# Editing a nanobody against a jacalin-type lectin domain

The target is a jacalin-type lectin domain-containing protein from Caryophyllales, possibly represented here by just one domain. The site consists mostly of loops, supported by neighbouring strands.

Target sequence: MAQAIAQKHMTEQYGPYGSQCPENYSFKLQEGESIKEVIVRHGFIVDAIGFVVAKPCGGTYTKMFGGTCGNESKIVLKCGEKITRISGTYGNYVYQGGQCLIATMKIHTNLCPNGYGPFGQGKGIEGTAKDFSSPCTLDGPIVGVFGRHHNYLESVGIFVEKKDCPCA

Starting nanobody: QVQLQESGGGLVQAGGSLRLSCAASGSIDSLEFMGWYRQAPGKQRELVAVIGRVRIFYADSVKGRFTISRDNAKNTVYLQMDSLRPEDTAVYYCNAVEDVHIVDDYWGQGTQVTVSS

Structure prediction before any mutation:
């Protein structure tokens, strides 16, 4: 008997890390989409995160969250490479009135488990910046992000899609 | 192309005062913020105070005891340190931030402040 065993996709959330003020962005891959590139704008701190997304019918689009300042770094994901974890630091940025924001970030993948980065220098943070690390998701890759942003990336959380195997 | 020269450090007894100065020279028209950091032995460098065009920020550990000020005509920033404690002992560094949109900042060589009990 075939069960109703099309794998059921469960979306879990982790975070957000950083500012705990109300969230104002979210992004999640649509069915059949894939992330081709991760874009990080950064300088003293993390200004923005973004993604180049391939559509199932061809073509790409880009989603950016944060400001337009800082230097751009791009991670071009290899064939089979999936984002599995984000890590970094956050704290109160003195040059923006103590605004809590993401100070440094690494992007971890199944092919780069130690992570790309760090992005952001962690400068201008009051006191000691706080660490964060999302759960590693080798069985269910990161399919999106959410959090708060304006001229900087103030918080970041992840959406993780997990596939449940049906029971026999 | 921005040079920062600190002065005013030294040895002082607890409860005493010092005034640090930092004069900026060179290509100074682009500076948005100036300020002070400090580093005690075996610890990470930490922010003390910054001053911009309209905003001043103090670390919690120095609020009410330290006052940052700026003389725009001399391009000089001052740190008045009152009610000094032994835990304020550190090398104090002047810092200037050119354009907050990019990665550029400048540092002085540092001046030692030692507060004896």
């Amino acid at each position: 008997m075939a069960q109703a065993i099309a794998q059921k996709h469960m979306t879990e959330q982790y975070g957000p890390y950083g500012s705990q003020c109300p969230e104002n962005y979210s992004f999640k891959l649509q069915e059949g989409e894939s992330i081709k590139e991760v874009i990080v704008r950064h300088g003293f701190i993390v200004d923005a995160i973004g993604f180049v997304v391939a559509k199932p019918c061809g073509g790409t689009y880009t989603k950016m969250f944060g400001g337009t300042c800082g230097n751009e770094s791009k991670i071009v994901l290899k064939c089979g490479e999936k984002i599995t974890r984000i890590s970094g630091t956050y704290g109160n940025y003195v040059y923006q009135g103590g605004q809590c924001l993401i100070a440094t970030m690494k992007i971890h993948t199944n092919l780069c488990p130690n992570g790309y980065g760090p992005f952001g220098q962690g400068k201008g943070i009051e006191g000691t910046a706080k660490d964060f690390s999302s759960p590693c998701t080798l069985d269910g890759p990161i399919v999106g992000v959410f959090g708060r942003h304006h001229n900087y990336l103030e918080s970041v959380g992840i959406f993780v899609e997990k596939k449940d195997c049906p029971c026999a | 192309q921005v040079q920062l020269q600190e002065s005013g450090g030294g040895l002082v007894q607890a409860g005493g005062s010092l005034r640090l100065s930092c004069a900026a020279s060179g290509s100074i028209d682009s500076l948005e913020f100036m300020g002070w950091y400090r580093q005690a032995p075996g610890k990470q460098r930490e922010l003390v105070a910054v001053i911009g065009r309209v905003r001043i920020f103090y670390a919690d550990s120095v609020k009410g005891r330290f006052t940052i000020s700026r003389d725009n005509a001399k391009n000089t920033v001052y740190l008045q340190m009152d009610s000094l404690r032994p835990e304020d002992t550190a090398v104090y560094y002047c810092n200037a931030v050119e354009d907050v949109h990019i990665v550029d900042d400048y540092w002085g060589q540092g001046t030692q402040v030692t507060v004896s009990s």

All structures and binding outcomes here are computed predictions, not measurements. Numbering runs sequentially along each chain, without an antibody scheme.

Initially, the nanobody's Phe33, Val50 and Val97 pack against target Tyr95, while its Leu47 and Phe57 meet target Val94. CDR3 runs past target Phe44, and its Asp105 forms a salt bridge with target Lys123. Each variant is built on the incumbent, the best design so far.

## Phe57Asn

The Phe57Asn variant's predicted interaction loses strength against the incumbent. This CDR2 ring lies against target Val94 and Glu126, and with asparagine the binder finds no reliable pose. A small amide probably cannot replace that nonpolar surface.

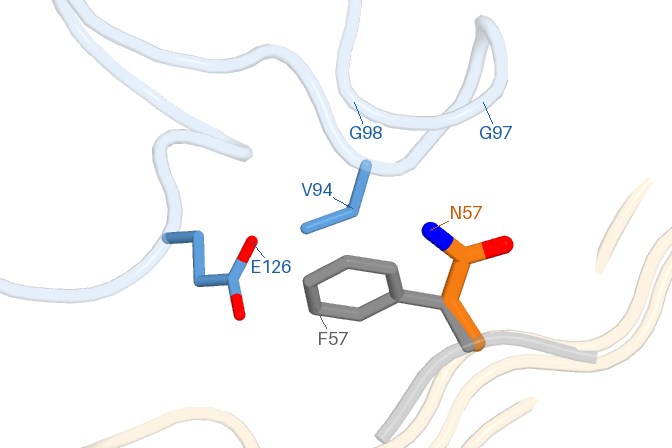
Phe57Asn near target Val94 and Glu126, with the old side chain gray, the new one orange and target residues blue. In every panel, a dashed line is a polar contact in that particular model; the discussion ignores those that don't recur across predictions.

## Ile102Leu

Should the binder carry Ile102Leu, its predicted affinity rises. In CDR3, isoleucine only grazes target Phe44, whereas leucine packs against Phe44 and Tyr93 and makes a main-chain hydrogen bond with Phe44. Moving the branch outward may let the loop settle differently, although binder His101 leaves target Cys69 and Gly70. The edit is kept.

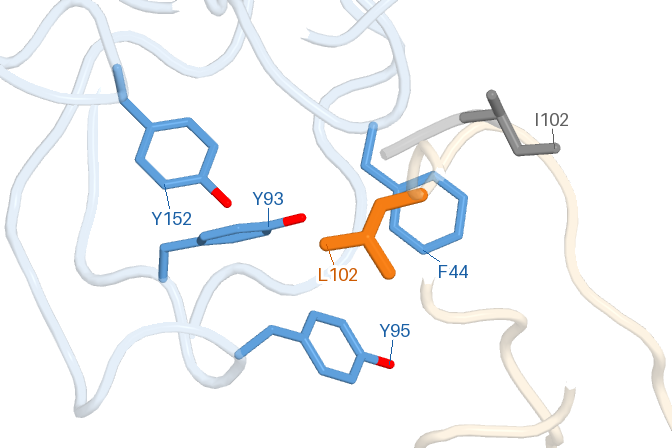
Ile102Leu beside target Phe44, Tyr93 and Tyr95.

## Phe57Tyr

Phe57Tyr is likely detrimental to binding. The ring still meets target Val94 and Glu126, but CDR3 shifts: binder Val100 and His101 gain contacts while Leu102 loses its hold on target Phe44 and Tyr93. The contacts leave unclear how one hydroxyl causes this.

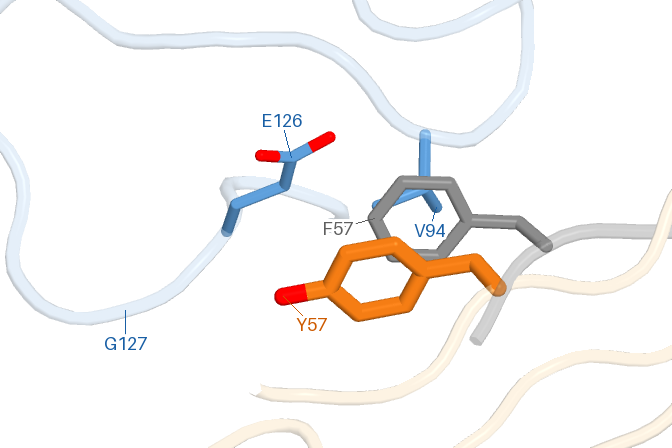
Phe57Tyr beside target Val94 and Glu126.

## Arg55Trp + Tyr58Trp + Asp104Glu

Arg55Trp + Tyr58Trp + Asp104Glu renders the binder less potent in the prediction, with no dependable pose. Beforehand, Arg55 brushes the target's Tyr95 loop, Asp104 brushes target Phe44, and Tyr58 has no consistent partner. The tryptophans may crowd CDR2, but no edit is isolated.

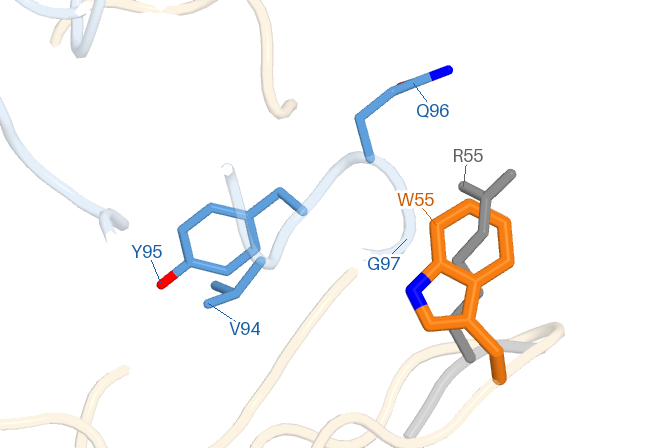
Arg55Trp near target Tyr95 and Gln96.

## Val103Gly

Val103Gly is a stronger predicted binder and becomes the incumbent. Glycine gives up packing on target Gly43 but retains the backbone hydrogen bond to target Gln121. Its flexibility plausibly lets CDR3 reseat: Val100 now packs on target Phe44 and Tyr95, and His101 on target Cys69, while Leu102 leaves Phe44 and Tyr93.

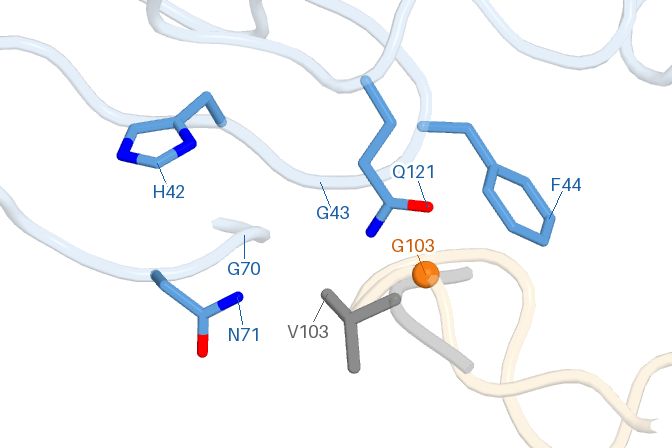
Val103Gly near target Gly43, Phe44 and Gln121.

## Val100Tyr

The modelled interaction of the Val100Tyr variant loses a great deal of strength. Tyrosine keeps valine's packing on target Phe44 and Tyr95, adds Tyr93, and hydrogen-bonds to Tyr93 and Gln96. These gains do not explain the loss, though a rigid ring may fit awkwardly among the target's aromatics.

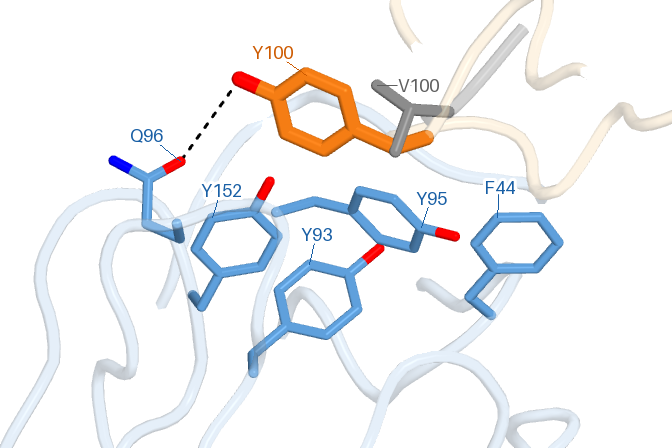
Val100Tyr among target Phe44, Tyr93, Tyr95 and Gln96.

## Val50Ile + Val100Met + Leu102Asn + Gly103Gln

With Val50Ile + Val100Met + Leu102Asn + Gly103Gln, expected affinity falls. Ile50 adds packing on target Val94, and Met100 on target Tyr93. Gln103 trades the bond to target Gln121 for bonds to Phe44 and Asp47, while Asn102 loses leucine's packing on target Gly70 and backbone bond to Asn71. Those lost backbone anchors may outweigh the gains.

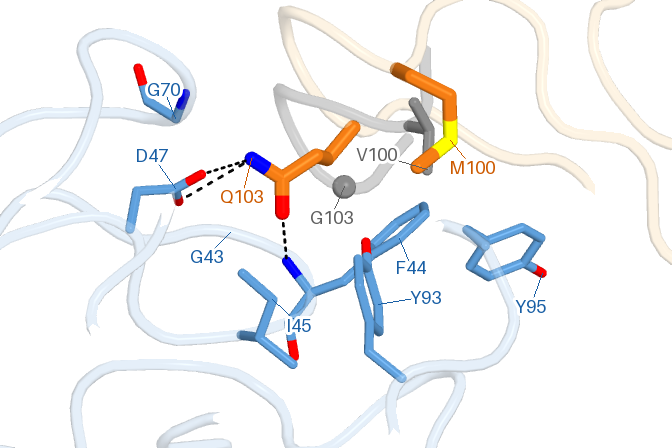
Gly103Gln and Val100Met near target Phe44, Asp47 and Tyr93.

## Arg53Ser

Arg53Ser is likely neutral for binding, and the incumbent stays. Neither side chain at this CDR2 position contacts the target consistently, so the charge appears dispensable.

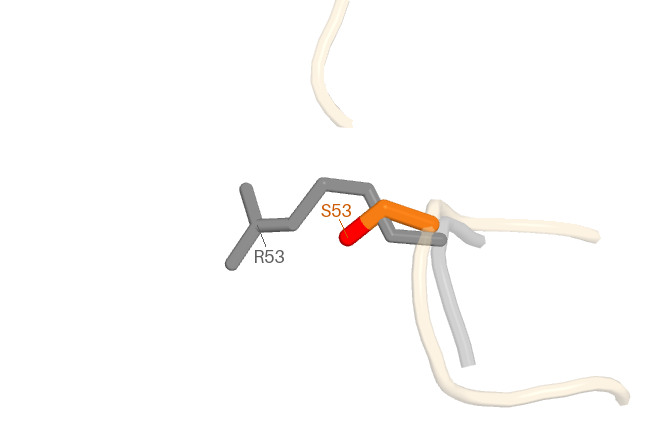
Arg53Ser, with no target residue close enough to draw.

## Phe33Trp

Phe33Trp leaves the binder about as potent in the prediction and is not adopted here. Either CDR1 ring packs on target Tyr95, and a new contact between binder Phe57 and target Gly97 brings no evident benefit.

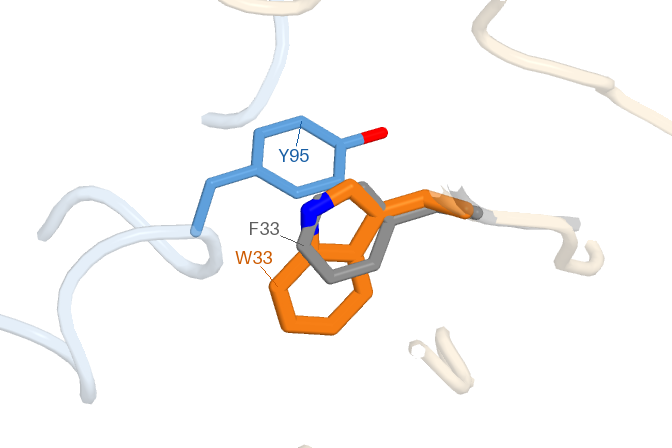
Phe33Trp beside target Tyr95.

## Val54Thr + Asp99Asn + Val100Arg

Val54Thr + Asp99Asn + Val100Arg is a stronger predicted binder, and all three edits carry forward. Positions 54 and 99 have no stable target contact before or after. Arg100 retains packing on target Phe44 and Tyr95, reaches Tyr93, and hydrogen-bonds to Tyr152 and, backbone to backbone, Phe44. Binder His101 also gains target Asp47 and Tyr152, and Tyr37 bonds to target Tyr95. A flexible chain with a cationic tip suits aromatic surroundings, but arginine's share of the gain is not isolated.

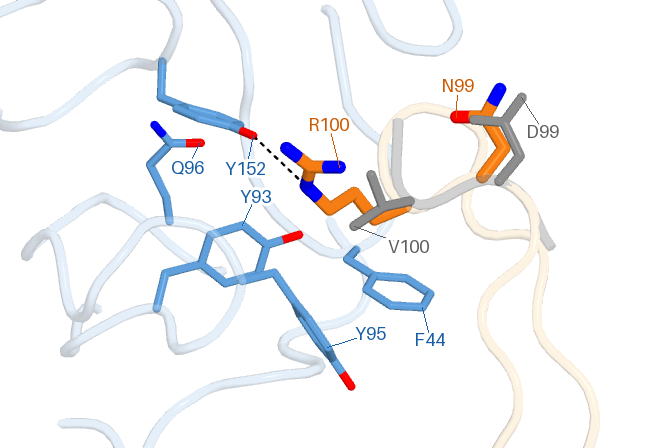
Val100Arg and Asp99Asn near target Phe44, Tyr93, Tyr95 and Tyr152.

## Arg55Asn + Phe57Leu + Arg100Met + Leu102Ile

The predicted interaction of Arg55Asn + Phe57Leu + Arg100Met + Leu102Ile weakens sharply, and no convincing pose emerges. The edits remove Arg55, now bonded to target Tyr95's backbone, along with the ring against target Val94 and the arginine among the aromatics. Any of these losses could contribute.

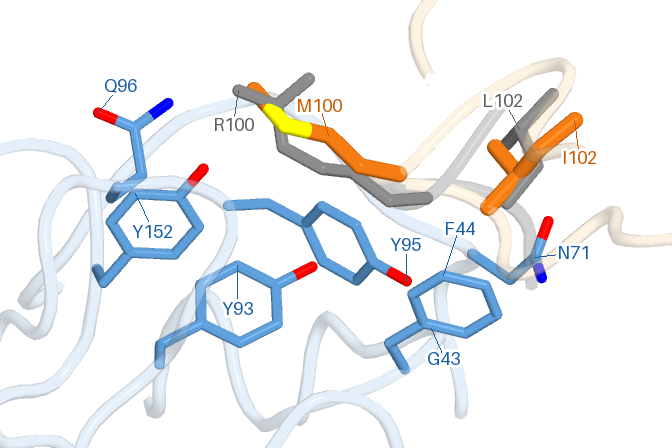
Arg100Met and Leu102Ile near target Phe44, Asn71 and Tyr93.

## Leu31Phe + Phe33Trp + Glu98Leu + Asp104Ile

Should the binder carry Leu31Phe + Phe33Trp + Glu98Leu + Asp104Ile, its computed affinity rises, making this the incumbent. Trp33 still packs on target Tyr95, position 104 still skims target Phe44, and positions 31 and 98 remain without regular partners. The contacts do not explain the gain. Since Phe33Trp alone was neutral earlier, removing two acids or altering loop shape may matter.

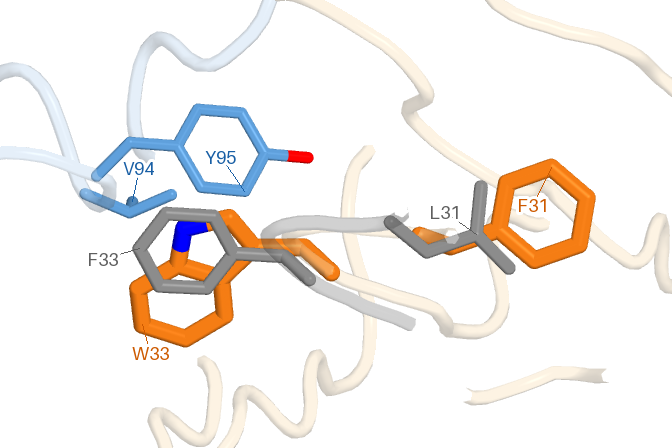
Phe33Trp and Leu31Phe, shown with target Val94 and Tyr95.

## Arg100Gln + Leu102Met + Gly103Leu + Asp105Ser

Arg100Gln + Leu102Met + Gly103Leu + Asp105Ser is likely very detrimental to binding, and yields no trustworthy pose. The replaced residues supply backbone bonds to target Phe44, Asn71 and Gln121, plus the salt bridge to Lys123. Serine cannot form that bridge and leucine may crowd glycine's place, but the effects cannot be separated.

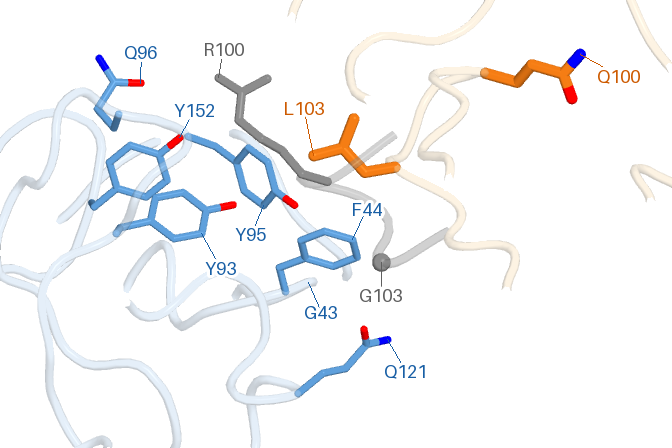
Gly103Leu and Arg100Gln, laid onto the earlier design's pose, near target Phe44, Tyr93 and Gln121.

## Gly103Ala + Ile104Val + Asp105Glu

Gly103Ala + Ile104Val + Asp105Glu renders the binder far less potent in the model. Glu105 preserves the salt bridge to target Lys123, though not the packing on it, and Val104 drifts from target Phe44. Ala103 packs on target Gly43 and Phe44 but loses the Gln121 bond. Binder Arg100 loses its Phe44 bond and Tyr93 packing, and His101 its Asp47 bond, suggesting that these modest edits together displace the loop.

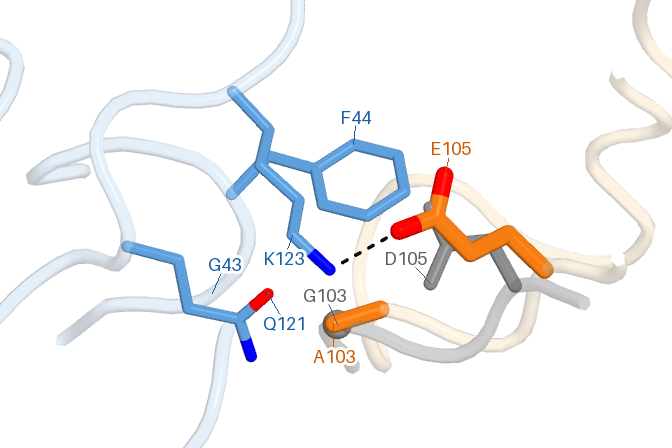
Asp105Glu and Gly103Ala near target Phe44, Gln121 and Lys123.

## Leu102Ile

Leu102Ile is predicted to bind about equally well, so leucine stays. Isoleucine keeps the backbone bond to target Asn71 and adds packing there, while binder His101 loses target Asp47 and Tyr152. Leucine's earlier advantage apparently depended on the loop's previous arrangement.

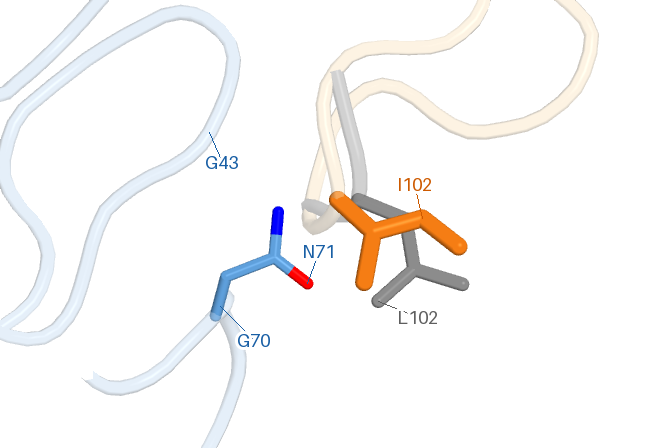
Leu102Ile near target Gly70 and Asn71.

## His101Phe

The His101Phe variant keeps the incumbent's predicted strength without replacing it. Phenylalanine packs on target Cys69 and Tyr152 as histidine does, but cannot hydrogen-bond to target Asp47. That bond seems expendable, or offset by ring packing.

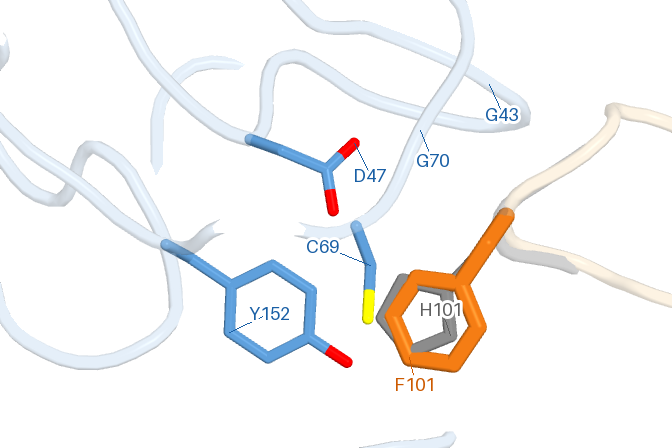
His101Phe near target Asp47, Cys69 and Tyr152.

## Val97Ser

With Val97Ser, predicted affinity falls. Valine, near the base of CDR3, packs against both target Phe44 and Tyr95, while serine reaches only Phe44. The smaller polar side chain probably covers these rings poorly.

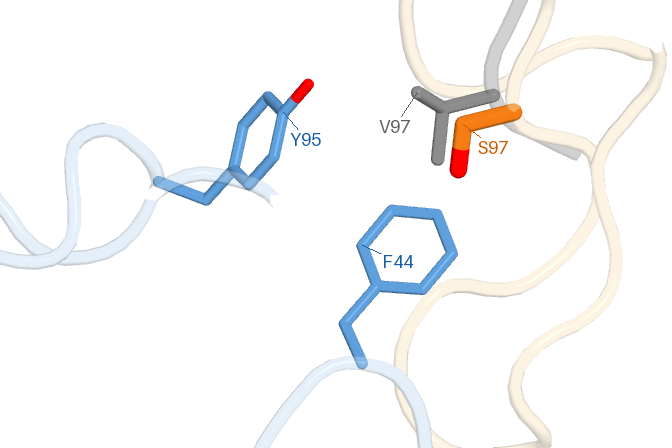
Val97Ser beside target Phe44 and Tyr95.

## What this target wants

The best design carries Leu31Phe + Phe33Trp + Val54Thr + Glu98Leu + Asp99Asn + Val100Arg + Ile102Leu + Val103Gly + Asp104Ile. It is predicted to bind far better than the start, with a confidently modelled interface.

Final nanobody: QVQLQESGGGLVQAGGSLRLSCAASGSIDSFEWMGWYRQAPGKQRELVAVIGRTRIFYADSVKGRFTISRDNAKNTVYLQMDSLRPEDTAVYYCNAVLNRHLGIDYWGQGTQVTVSS

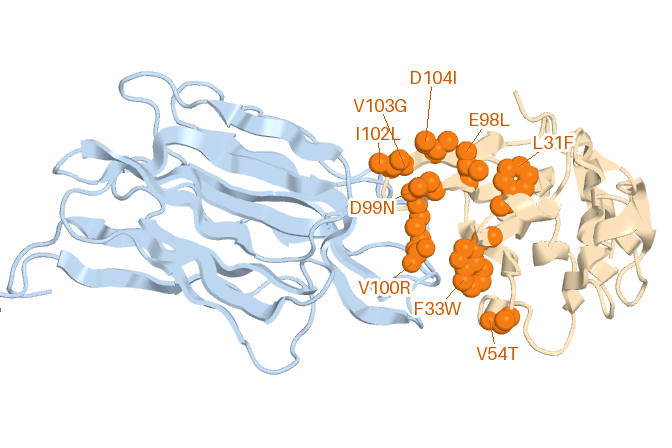
The final complex, with the target pale blue, the binder pale orange and side chains that differ from the start as orange spheres.

The predictions favor nonpolar cover for target Phe44, Val94 and Tyr95: valine at binder position 97, phenylalanine at 57, and phenylalanine or tryptophan at 33. Binder Leu47, Val50 and the hydrogen-bonding Tyr37 complete this patch.

Along CDR3, they favor glycine at 103 and, with less direct evidence, arginine at 100 and aspartate at 105, opposite target Lys123. Position 101 accepts histidine or phenylalanine, and 102 accepts leucine or isoleucine in the final loop. Backbone bonds to target Phe44, Asn71 and Gln121 appear to hold this stretch in place.

The predictions disfavor asparagine or tyrosine at 57, serine at 97 and tyrosine at 100. Every variant restoring a side chain at 103 also fares worse, though always alongside other edits. Extra contacts alone are a poor guide here, and how CDR3 sits seems to matter more.